A minibinder against the Pvc16 N-terminal domain

We start with a 69-residue, three-helix minibinder lying against the Pvc16 N-terminal domain-containing protein from Microscilla. The structures and binding effects we discuss are all computed, and none is measured.

Here is the target: MIASVLKIIRDDLAEFLNSQFVQDQLKVLVDKLMLLNGKSTIDGTNNQLVITLLDIQQERDVQHSRTSDLAQPYYLNLLLLFSAYEKEEDRQPEGYLRTWEYLNAVIHFFQRYPVFTPQTHNELPEGIEYLKFDLTTEDLRENSFIWTMTGAKHAPSVLYKVRSLPIGDYLTQRVSRIVNGVSVL

And here is the starting design: GITYEQLAELFVEAAAKYIDRAKKEGRPFNGEDLDKLSDEILEIAKKYFPEEGFTKSKSMKLFFEYLNQ

The predicted pose of the binder on its target:
């Protein structure tokens, strides 16, 4: 289940990013940043966007809907680090800024598609009604802990919380806003 | 013809009906309701844009994109 979710995110994001950065040969990967032997998994041969799962938590009753006994939604809380790396062999003067262009595109992708459902992504594991992607901002102390967890040197990155939630509350809120004339600016 | 924005408004009208039905039946809107809604949304998309090759995934992505603007 977790591996399937990570693969779905990787593949969908890779399709979008490669459509935006056609000549970059950008590799989108799911991996840890450091091996147990202290060797980096980042080898510098390509421009890379790496998705790293930092934490898994099961949320209890946070989005408890009414009394549907037949509904057993699977409540996940994933913390995903998206980090970007420039190709080192032919390093360009603008390479650092280019990594932030990759990350900006990640942010834009999830602003446009903050929700995955079985109807948008039929490969989602059974039991997931929808996944919500939220850009997470952390203070410098929290960022330090995150990079310590990876064992790697700090790199350009953004952090996303991915939650598996009941679809009803999300859909009801958004549809009601439109029907009642309240628009999202 | 209609615009994609007008098409998305029809999707929202359909969603409102399914949400209201669940509310009147005293139950939460759930994934089974979303499946039925997604079939209706696809039918609406094909009605107004029969040559666009709409799929369930494409029509639902358009719907959620509109909800999040």
């Amino acid at each position: 289940m977790i591996a399937s979710v990570l693969k779905i995110i990787r593949d969908d994001l890779a399709e979008f990013l490669n459509s935006q950065f056609v000549q970059d040969q950008l590799k989108v990967l799911v991996d840890k940043l450091m091996l147990l032997n202290g060797k980096s998994t980042i080898d510098g041969t390509n421009n890379q966007l790496v998705i790293t799962l930092l934490d898994i938590q099961q949320e209890r009753d946070v989005q408890h809907s009414r009394t549907s006994d037949l509904a057993q939604p699977y409540y996940l809380n994933l913390l995903l680090l998206f980090s970007a790396y420039e190709k080192e062999e032919d390093r360009q003067p603008e390479g650092y800024l280019r990594t932030w262009e990759y990350l900006n595109a990640v942010i834009h992708f999830f602003q446009r598609y903050p929700v995955f459902t079985p109807q948008t992504h039929n490969e989602l594991p059974e039991g997931i009604e929808y996944l919500k992607f939220d850009l997470t901002t952390e203070d410098l102390r929290e960022n330090s802990f995150i990079w310590t967890m990876t064992g790697a040197k700090h790199a350009p990155s953004v952090l996303y919380k991915v939650r598996s939630l009941p679809i009803g509350d999300y859909l009801t809120q958004r549809v009601s806003r439109i029907v009642n004339g309240v628009s999202v600016l | 013809g209609i615009t994609y924005e007008q098409l998305a408004e029809l999707f929202v009208e359909a969603a409102a009906k399914y949400i209201d039905r669940a509310k009147k039946e005293g139950r939460p809107f759930n994934g089974e309701d979303l499946d039925k809604l997604s079939d209706e949304i696809l039918e609406i998309a094909k009605k107004y844009f029969p040559e666009e090759g709409f799929t369930k995934s494409k029509s639902m992505k358009l719907f959620f994109e509109y909800l999040n603007q």

The binder's first helix and the loop after it rest Val12, Ala15, Ile19 and Phe29 on a helical stretch of the target, from Ile167 to Ile178. Its second helix meets a target loop around Gln119. Its third helix spans both regions, with Met60 on the target's Gln119, Phe64 against Thr117, Thr120, Ile167 and Tyr170, and Leu67 on Arg174 and Val175.

Our first trial changes Lys61 to Arg, in the binder's third helix. As a result, the design is predicted to gain affinity. The lysine only lies against the target's Thr120. Arginine keeps that contact, adds one with Tyr113, hydrogen-bonds to His121 and forms a salt bridge with Asp12. Its longer reach and broad, charged tip probably suit this polar patch. The variant becomes the running best.

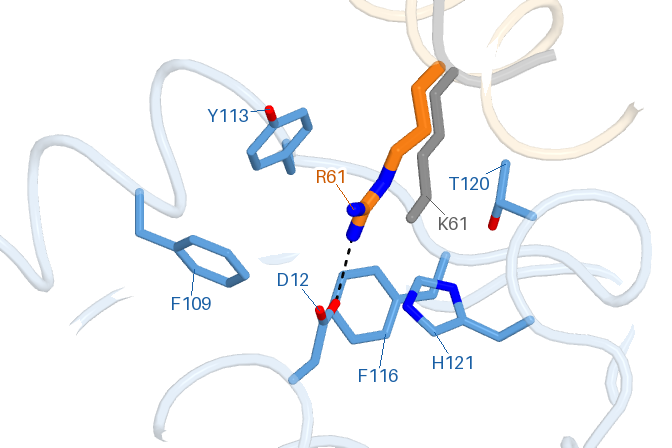
Lys61 to Arg near the target's Asp12, Tyr113, Thr120 and His121, with the old side chain gray, the new one orange and target residues blue. Only one of the repeated predictions is pictured each time, with dashes for its possible hydrogen bonds; the text follows the consensus of the predictions, so the two can differ.

Next we change Asn68 to Trp, near the end of the same helix. With it present, the binder's hold is expected to loosen greatly. Asparagine sits against the target's Pro114, whereas the tryptophan variant cannot be placed reliably at all. The large ring may be hard to accommodate in this design, but we have no trustworthy contacts to check. We keep Asn68.

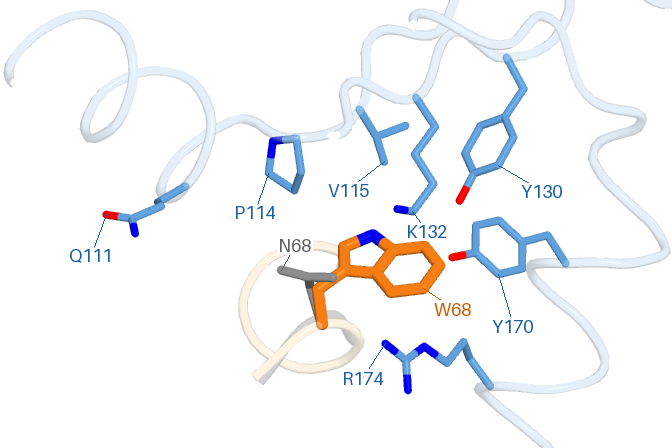
Asn68 to Trp, with the target's Pro114, Val115, Tyr170 and Arg174.

Now we change Ser57 to Lys, one turn before Arg61. Modeling suggests that the binder gains affinity. Serine touches the target's Thr120 and hydrogen-bonds to its backbone. Lysine gives up that bond, but lies along Thr120 and His121 and reaches Asp12 to form a salt bridge. The added charge pairing seems to outweigh both the lost bond and the loss of contact between the binder's Asn68 and the target's Pro114. Lys57 joins Arg61 in the running best.

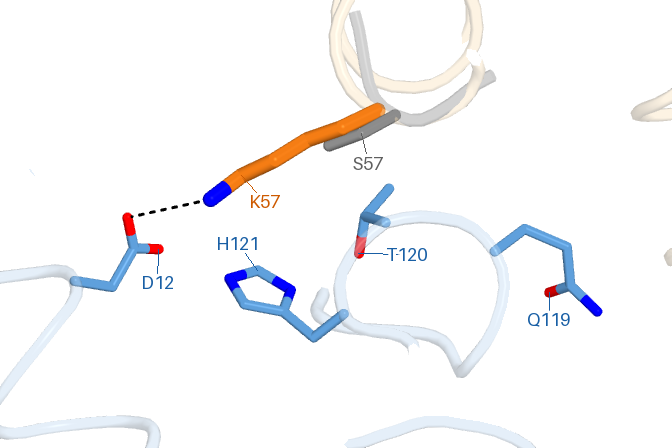
Ser57 to Lys, with the target's Asp12, Thr120 and His121.

The next trial combines Leu34 to Met and Leu37 to His in the second helix with Lys57 to Arg and Leu67 to Phe in the third. This variant is predicted to bind much worse. Met34 trades the target's Thr117 for Leu171, His37 loses the leucine's faint touch on Leu171, and Phe67 spreads onto Leu171 and Ile178. Arg57 hydrogen-bonds to the Thr120 backbone but lacks the salt bridge with Asp12, and the binder's Asn68 loses its bond to Tyr170. Those polar losses could matter, though we cannot single out a replacement. None is kept.

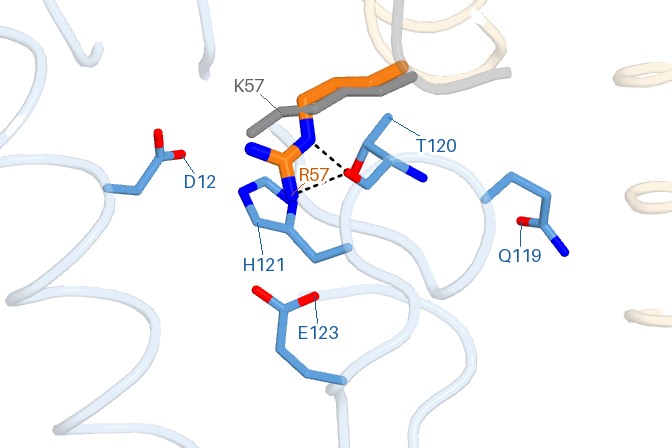
Lys57 to Arg, with the target's Asp12, Thr120, His121 and Glu123.

We return to Asn68 to Trp, now with Lys57 in place. As a result of the replacement, predicted affinity is lost. The asparagine's hydrogen bond to the target's Tyr170 gives way to ring contacts with Pro114, Val115, Tyr170 and Arg174. Meanwhile the binder's Phe29 comes off Ile167, and its Phe64 comes off Tyr170. The ring apparently finds room at the expense of other contacts, so the running best stands.

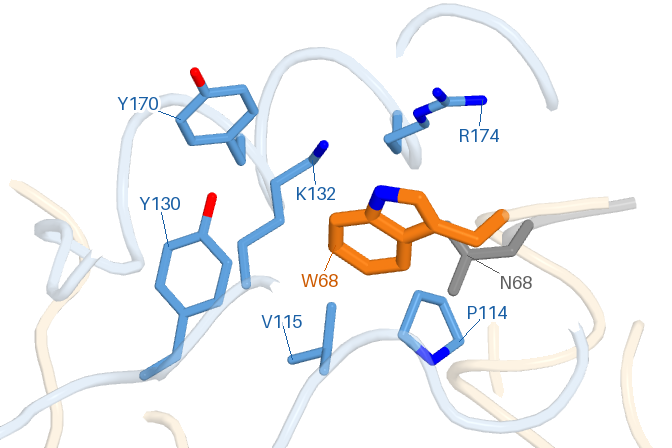
Asn68 to Trp, with the target's Pro114, Val115, Tyr170 and Arg174.

Over in the first helix, we change Glu5 to Lys. With this replacement present, the binder's grip is expected to stay about the same. Neither side chain makes lasting contact with the target, which probably explains why even a reversal of charge goes unnoticed. We stay with Glu5.

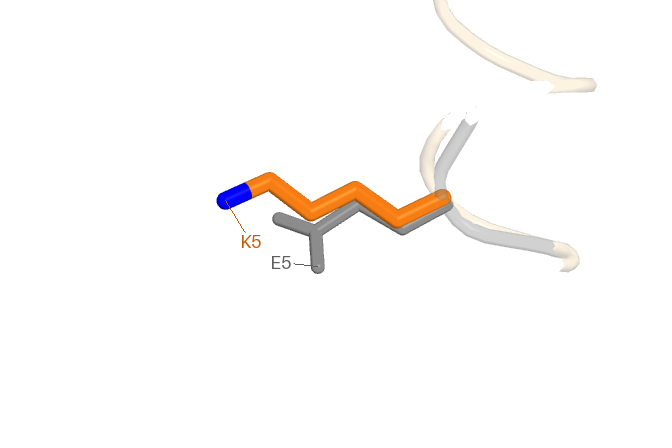
Glu5 to Lys, with no target residue near enough to draw.

Further along that helix, we change Ala16 to Asn. Modeling suggests that the binder retains its affinity. Alanine just grazes the target's Val175 and Val179, and asparagine rests on them more fully. But valine side chains offer an amide no hydrogen-bonding partner, so the added contact may be worth little. Ala16 stays.

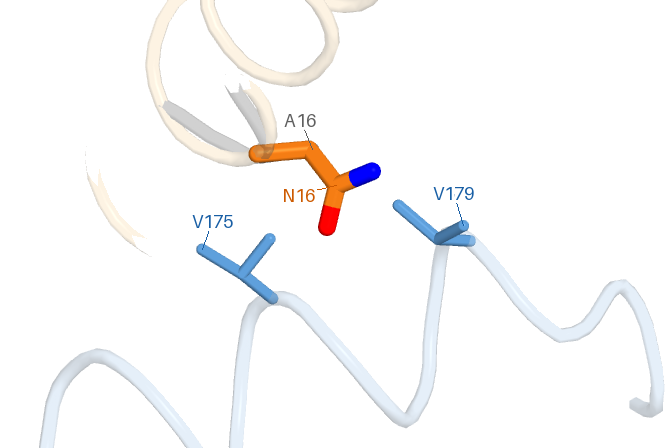
Ala16 to Asn, with the target's Val175 and Val179.

Then we combine Val12 to Gln, Leu34 to Glu, Asp35 to Glu and Leu67 to Lys, touching every helix. The variant is predicted to bind far worse, and it has no dependable docked position. In the running best, Val12 meets the target's Ile178, Leu34 meets Thr117, Gln119 and Ile167, and Leu67 meets Arg174 and Val175, while Asp35 hydrogen-bonds to Gln119. Turning so much hydrophobic surface polar is a plausible cause, although the individual effects are unknown. We discard the set.

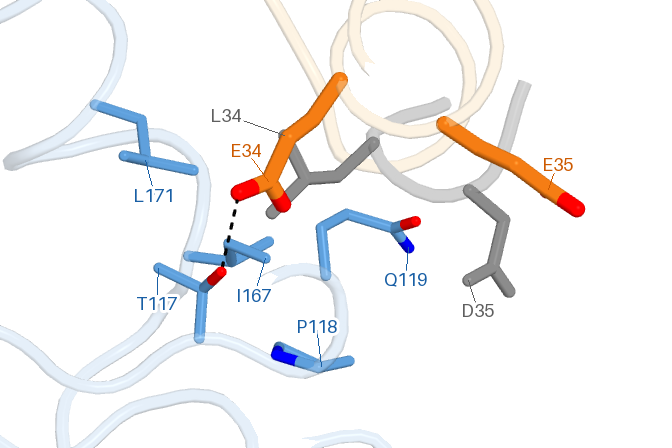
Leu34 to Glu and Asp35 to Glu, with the target's Thr117, Gln119, Ile167 and Leu171.

Back in the third helix, we change Met60 to His. As a result, much of the predicted affinity is lost. Methionine lies against the target's Gln119, and with histidine the model settles on no convincing complex. A rigid, polar ring may be a poor substitute for a flexible, nonpolar chain here. We keep the methionine.

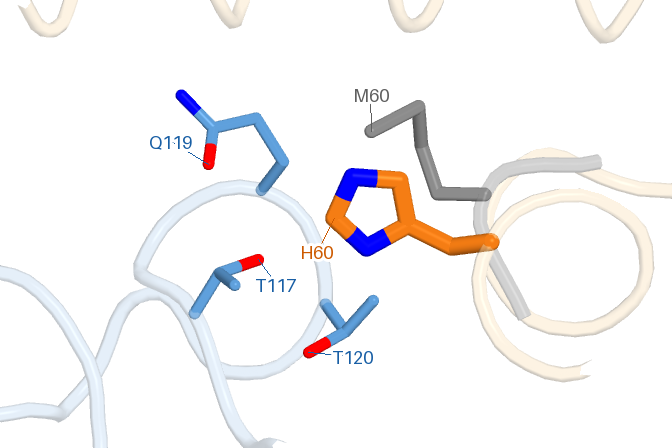
Met60 to His, with the target's Thr117, Gln119 and Thr120.

The next trial brings together Glu5 to Lys, Phe64 to Tyr, Glu65 to Tyr and Asn68 to Trp. Provided all four are present, the binder's hold is expected to tighten. Tyr64 stays on the target's Thr117 and Thr120, exchanges Tyr170 for Val115, and adds a hydrogen bond to Thr117. Tyr65 rests on Arg112, giving up the glutamate's salt bridge there and its contact with Tyr113. Trp68 replaces the bond to Tyr170 with broad contact across Val115, Tyr130, Lys132, Tyr170 and Arg174. Lys5 remains clear of the target. Elsewhere, the binder's Phe29, Leu34 and Phe63 ease away from Ile167, Thr117 and Leu171, respectively.

Notice that Trp68 alone lowers predicted affinity, yet here it belongs to an improved design. Its new neighbors may let it settle differently, but this trial cannot divide the credit. All four replacements enter the running best.

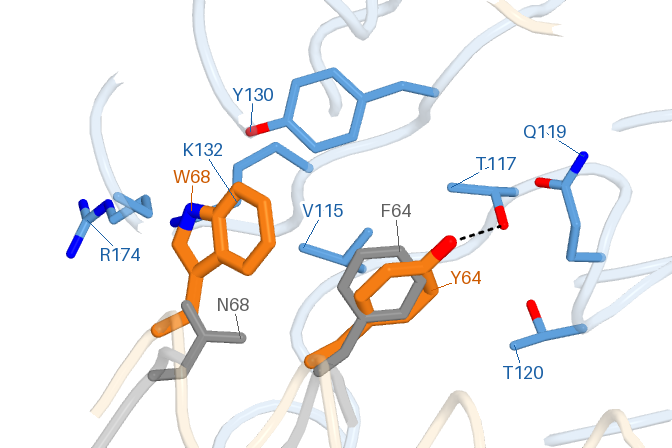
Asn68 to Trp and Phe64 to Tyr, with the target's Val115, Thr117, Thr120, Tyr130, Lys132 and Arg174.

From there, we change Tyr64 to Lys. Modeling suggests that the binder loses a great deal of affinity, and its placement becomes uncertain. The tyrosine covers the target's Val115, Thr117 and Thr120 and hydrogen-bonds to Thr117. A slender, charged chain probably cannot stand in for that ring on an uncharged patch. Tyr64 stays.

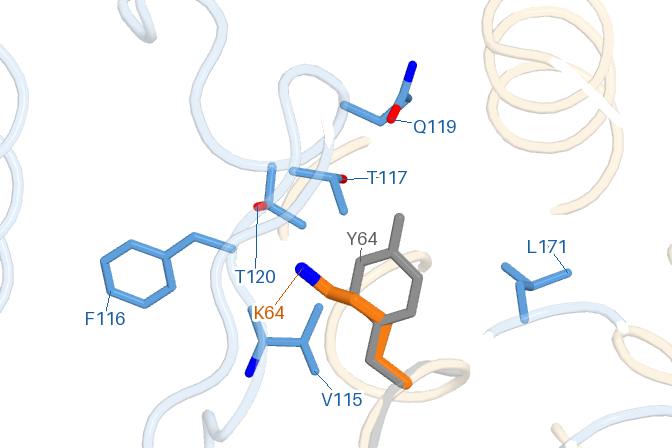
Tyr64 to Lys, laid onto the earlier design's pose, with the target's Val115, Thr117 and Thr120.

In the second helix, we change Asp35 to Gly. This variant is predicted to bind about as well. The aspartate's hydrogen bond to the target's Gln119 disappears, leaving only a glancing touch, while the binder's Leu34 regains contact with Thr117. Either the bond contributes little or the neighbor makes up for it. The running best keeps Asp35.

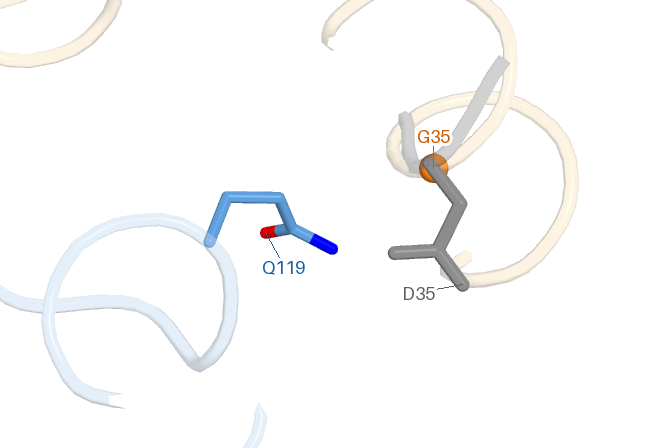
Asp35 to Gly, with the target's Gln119.

Now we change Met60 to Gln. As a result, predicted affinity falls sharply. Where methionine rests on the target's Gln119, the glutamine variant yields no credible binding arrangement. Glutamine is flexible and close to methionine in size, so, taken with histidine, this points to polarity as the likely problem. Met60 remains.

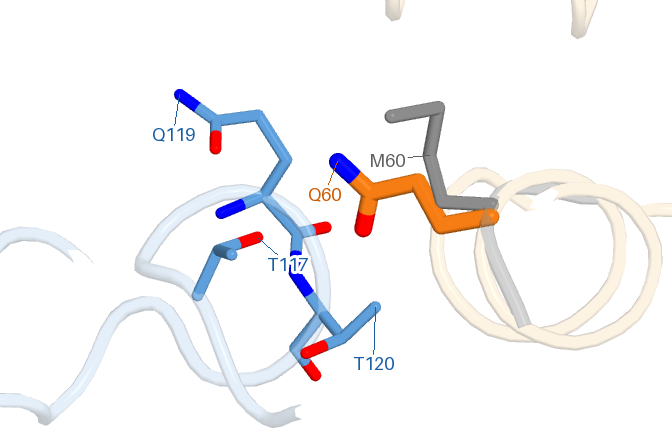
Met60 to Gln, laid onto the earlier design's pose, with the target's Thr117, Gln119 and Thr120.

One turn along, we change Phe63 to Asp. With the aspartate present, the hold is expected to loosen considerably. Phenylalanine only brushes the target's Leu171 and Val175, and aspartate makes no stable contact. The binder's Tyr66 also leaves Ile178 and its Trp68 leaves Arg174, although Leu67 gains a backbone hydrogen bond to Arg174. The ring may support the binder's own packing, and a charge is probably unwelcome beside this hydrophobic surface. We keep Phe63.

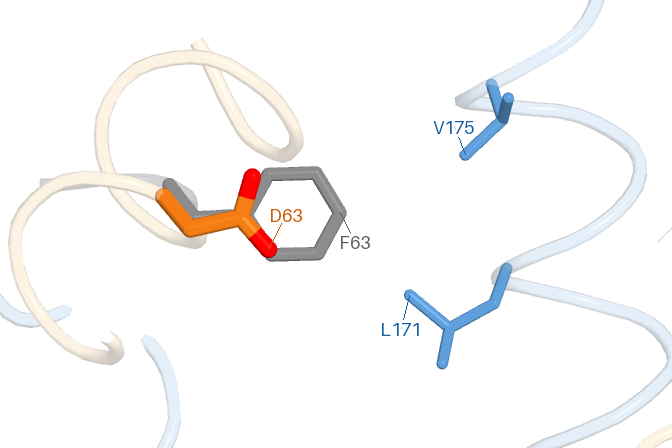
Phe63 to Asp, with the target's Leu171 and Val175.

Next comes Tyr64 to His. Modeling suggests that the binder loses affinity. Histidine keeps the target's Val115 but leaves Thr117 and Thr120, turning instead to touch and hydrogen-bond with Tyr130. The binder's Tyr66 loses Ile178, while its Phe29, Tyr65 and Leu67 pick up contacts with Thr172, Gln111 and Arg174, respectively. These gains apparently do not repay losing the tyrosine's fit against the threonines, and the replacement is dropped.

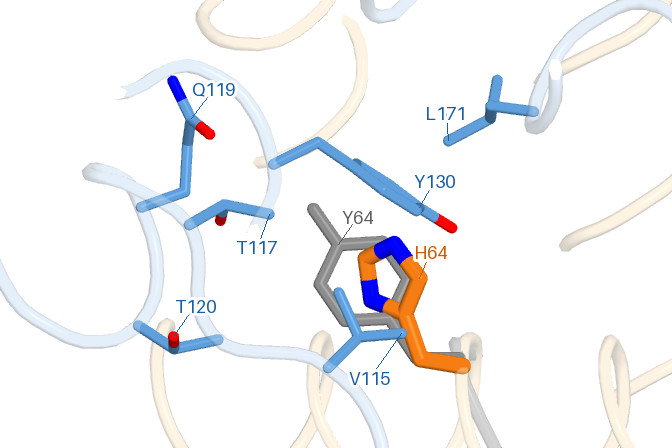
Tyr64 to His, with the target's Val115, Thr117, Thr120 and Tyr130.

At the same position, we change Tyr64 to Phe. The variant is predicted to bind much worse. The ring still covers the target's Val115, Thr117 and Thr120, and the binder's Phe63 even regains Leu171, but the hydrogen bond to Thr117 is gone. Since only a hydroxyl is removed, we have good reason to infer that this group matters in the present design. We retain the tyrosine.

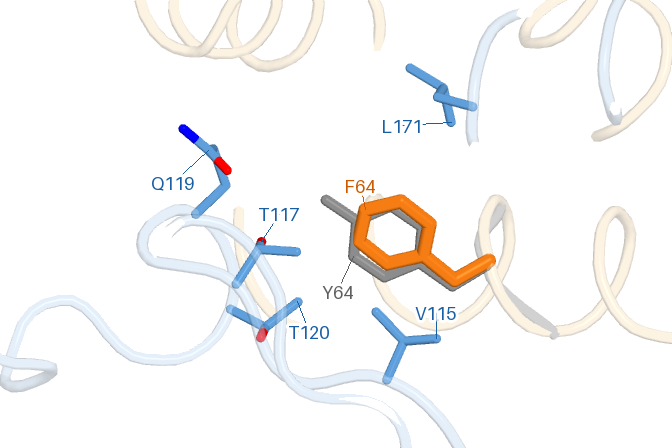
Tyr64 to Phe, with the target's Val115, Thr117 and Thr120.

We then combine Ile19 to Met and Lys23 to Arg in the first helix, Phe29 to Tyr in the loop, and Asp35 to Glu in the second helix. As a result, predicted affinity is lost. Met19 adds the target's Leu171 to Thr172 and Val175, and Tyr29 adds Gly168 to Leu171. Glu35 preserves the bond to Gln119, and position 23 stays out of contact. The binder's Trp68 gains Pro114 and Leu171, and its Leu67 makes a backbone hydrogen bond to Arg174. These contacts do not explain the decline, and we keep none of the replacements.

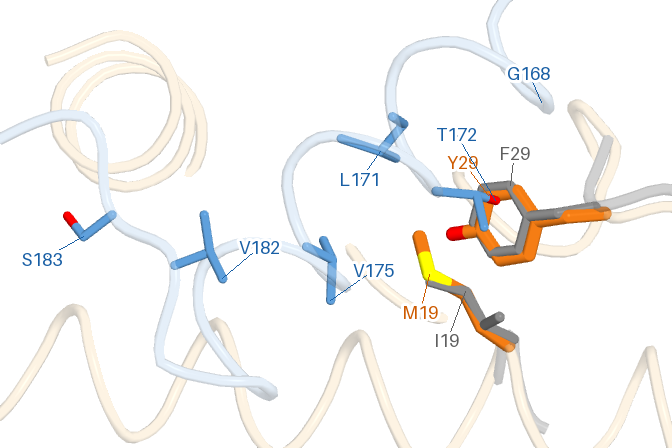
Ile19 to Met and Phe29 to Tyr, with the target's Gly168, Leu171, Thr172 and Val175.

The best design overall therefore carries Lys5, Lys57, Arg61, Tyr64, Tyr65 and Trp68. It is predicted to bind far better than the starting design, and its interface is modeled with confidence.

Here is its sequence: GITYKQLAELFVEAAAKYIDRAKKEGRPFNGEDLDKLSDEILEIAKKYFPEEGFTKKKSMRLFYYYLWQ

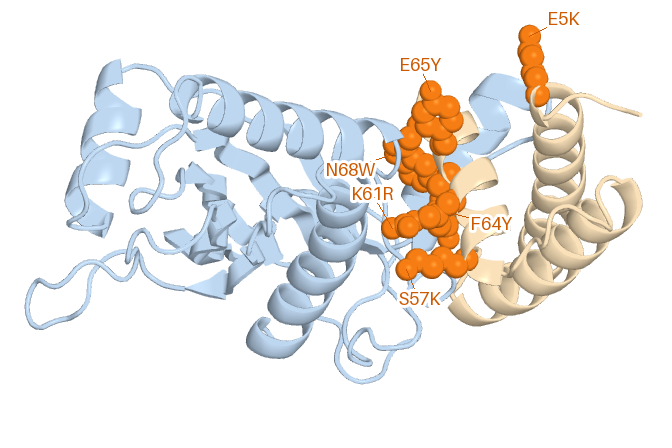
The whole final complex, with the target pale blue, the binder pale orange and the side chains that differ from the start as orange spheres.

So what does this target want? The predictions favor a third helix that presents long, positive side chains to the target's Asp12, specifically Lys57 and Arg61. They favor tyrosine at binder position 64, with its ring across the target's Val115, Thr117 and Thr120 and its hydroxyl available to Thr117. They accept Trp68, spread from the target's Val115 to Arg174, in the company of Tyr64 and Tyr65, but disfavor it as a lone replacement.

They also favor keeping the binder's Met60 and Phe63 nonpolar, however modest their contacts look. Its Val12, Ile19, Phe29, Leu34 and Leu67 supply further hydrophobic contact, though none is tested alone, while positions 5, 16 and 35 tolerate the single replacements tried. The changes to avoid, on these predictions, are polar side chains at 60, a negative charge at 63, and lysine, histidine or phenylalanine in place of Tyr64.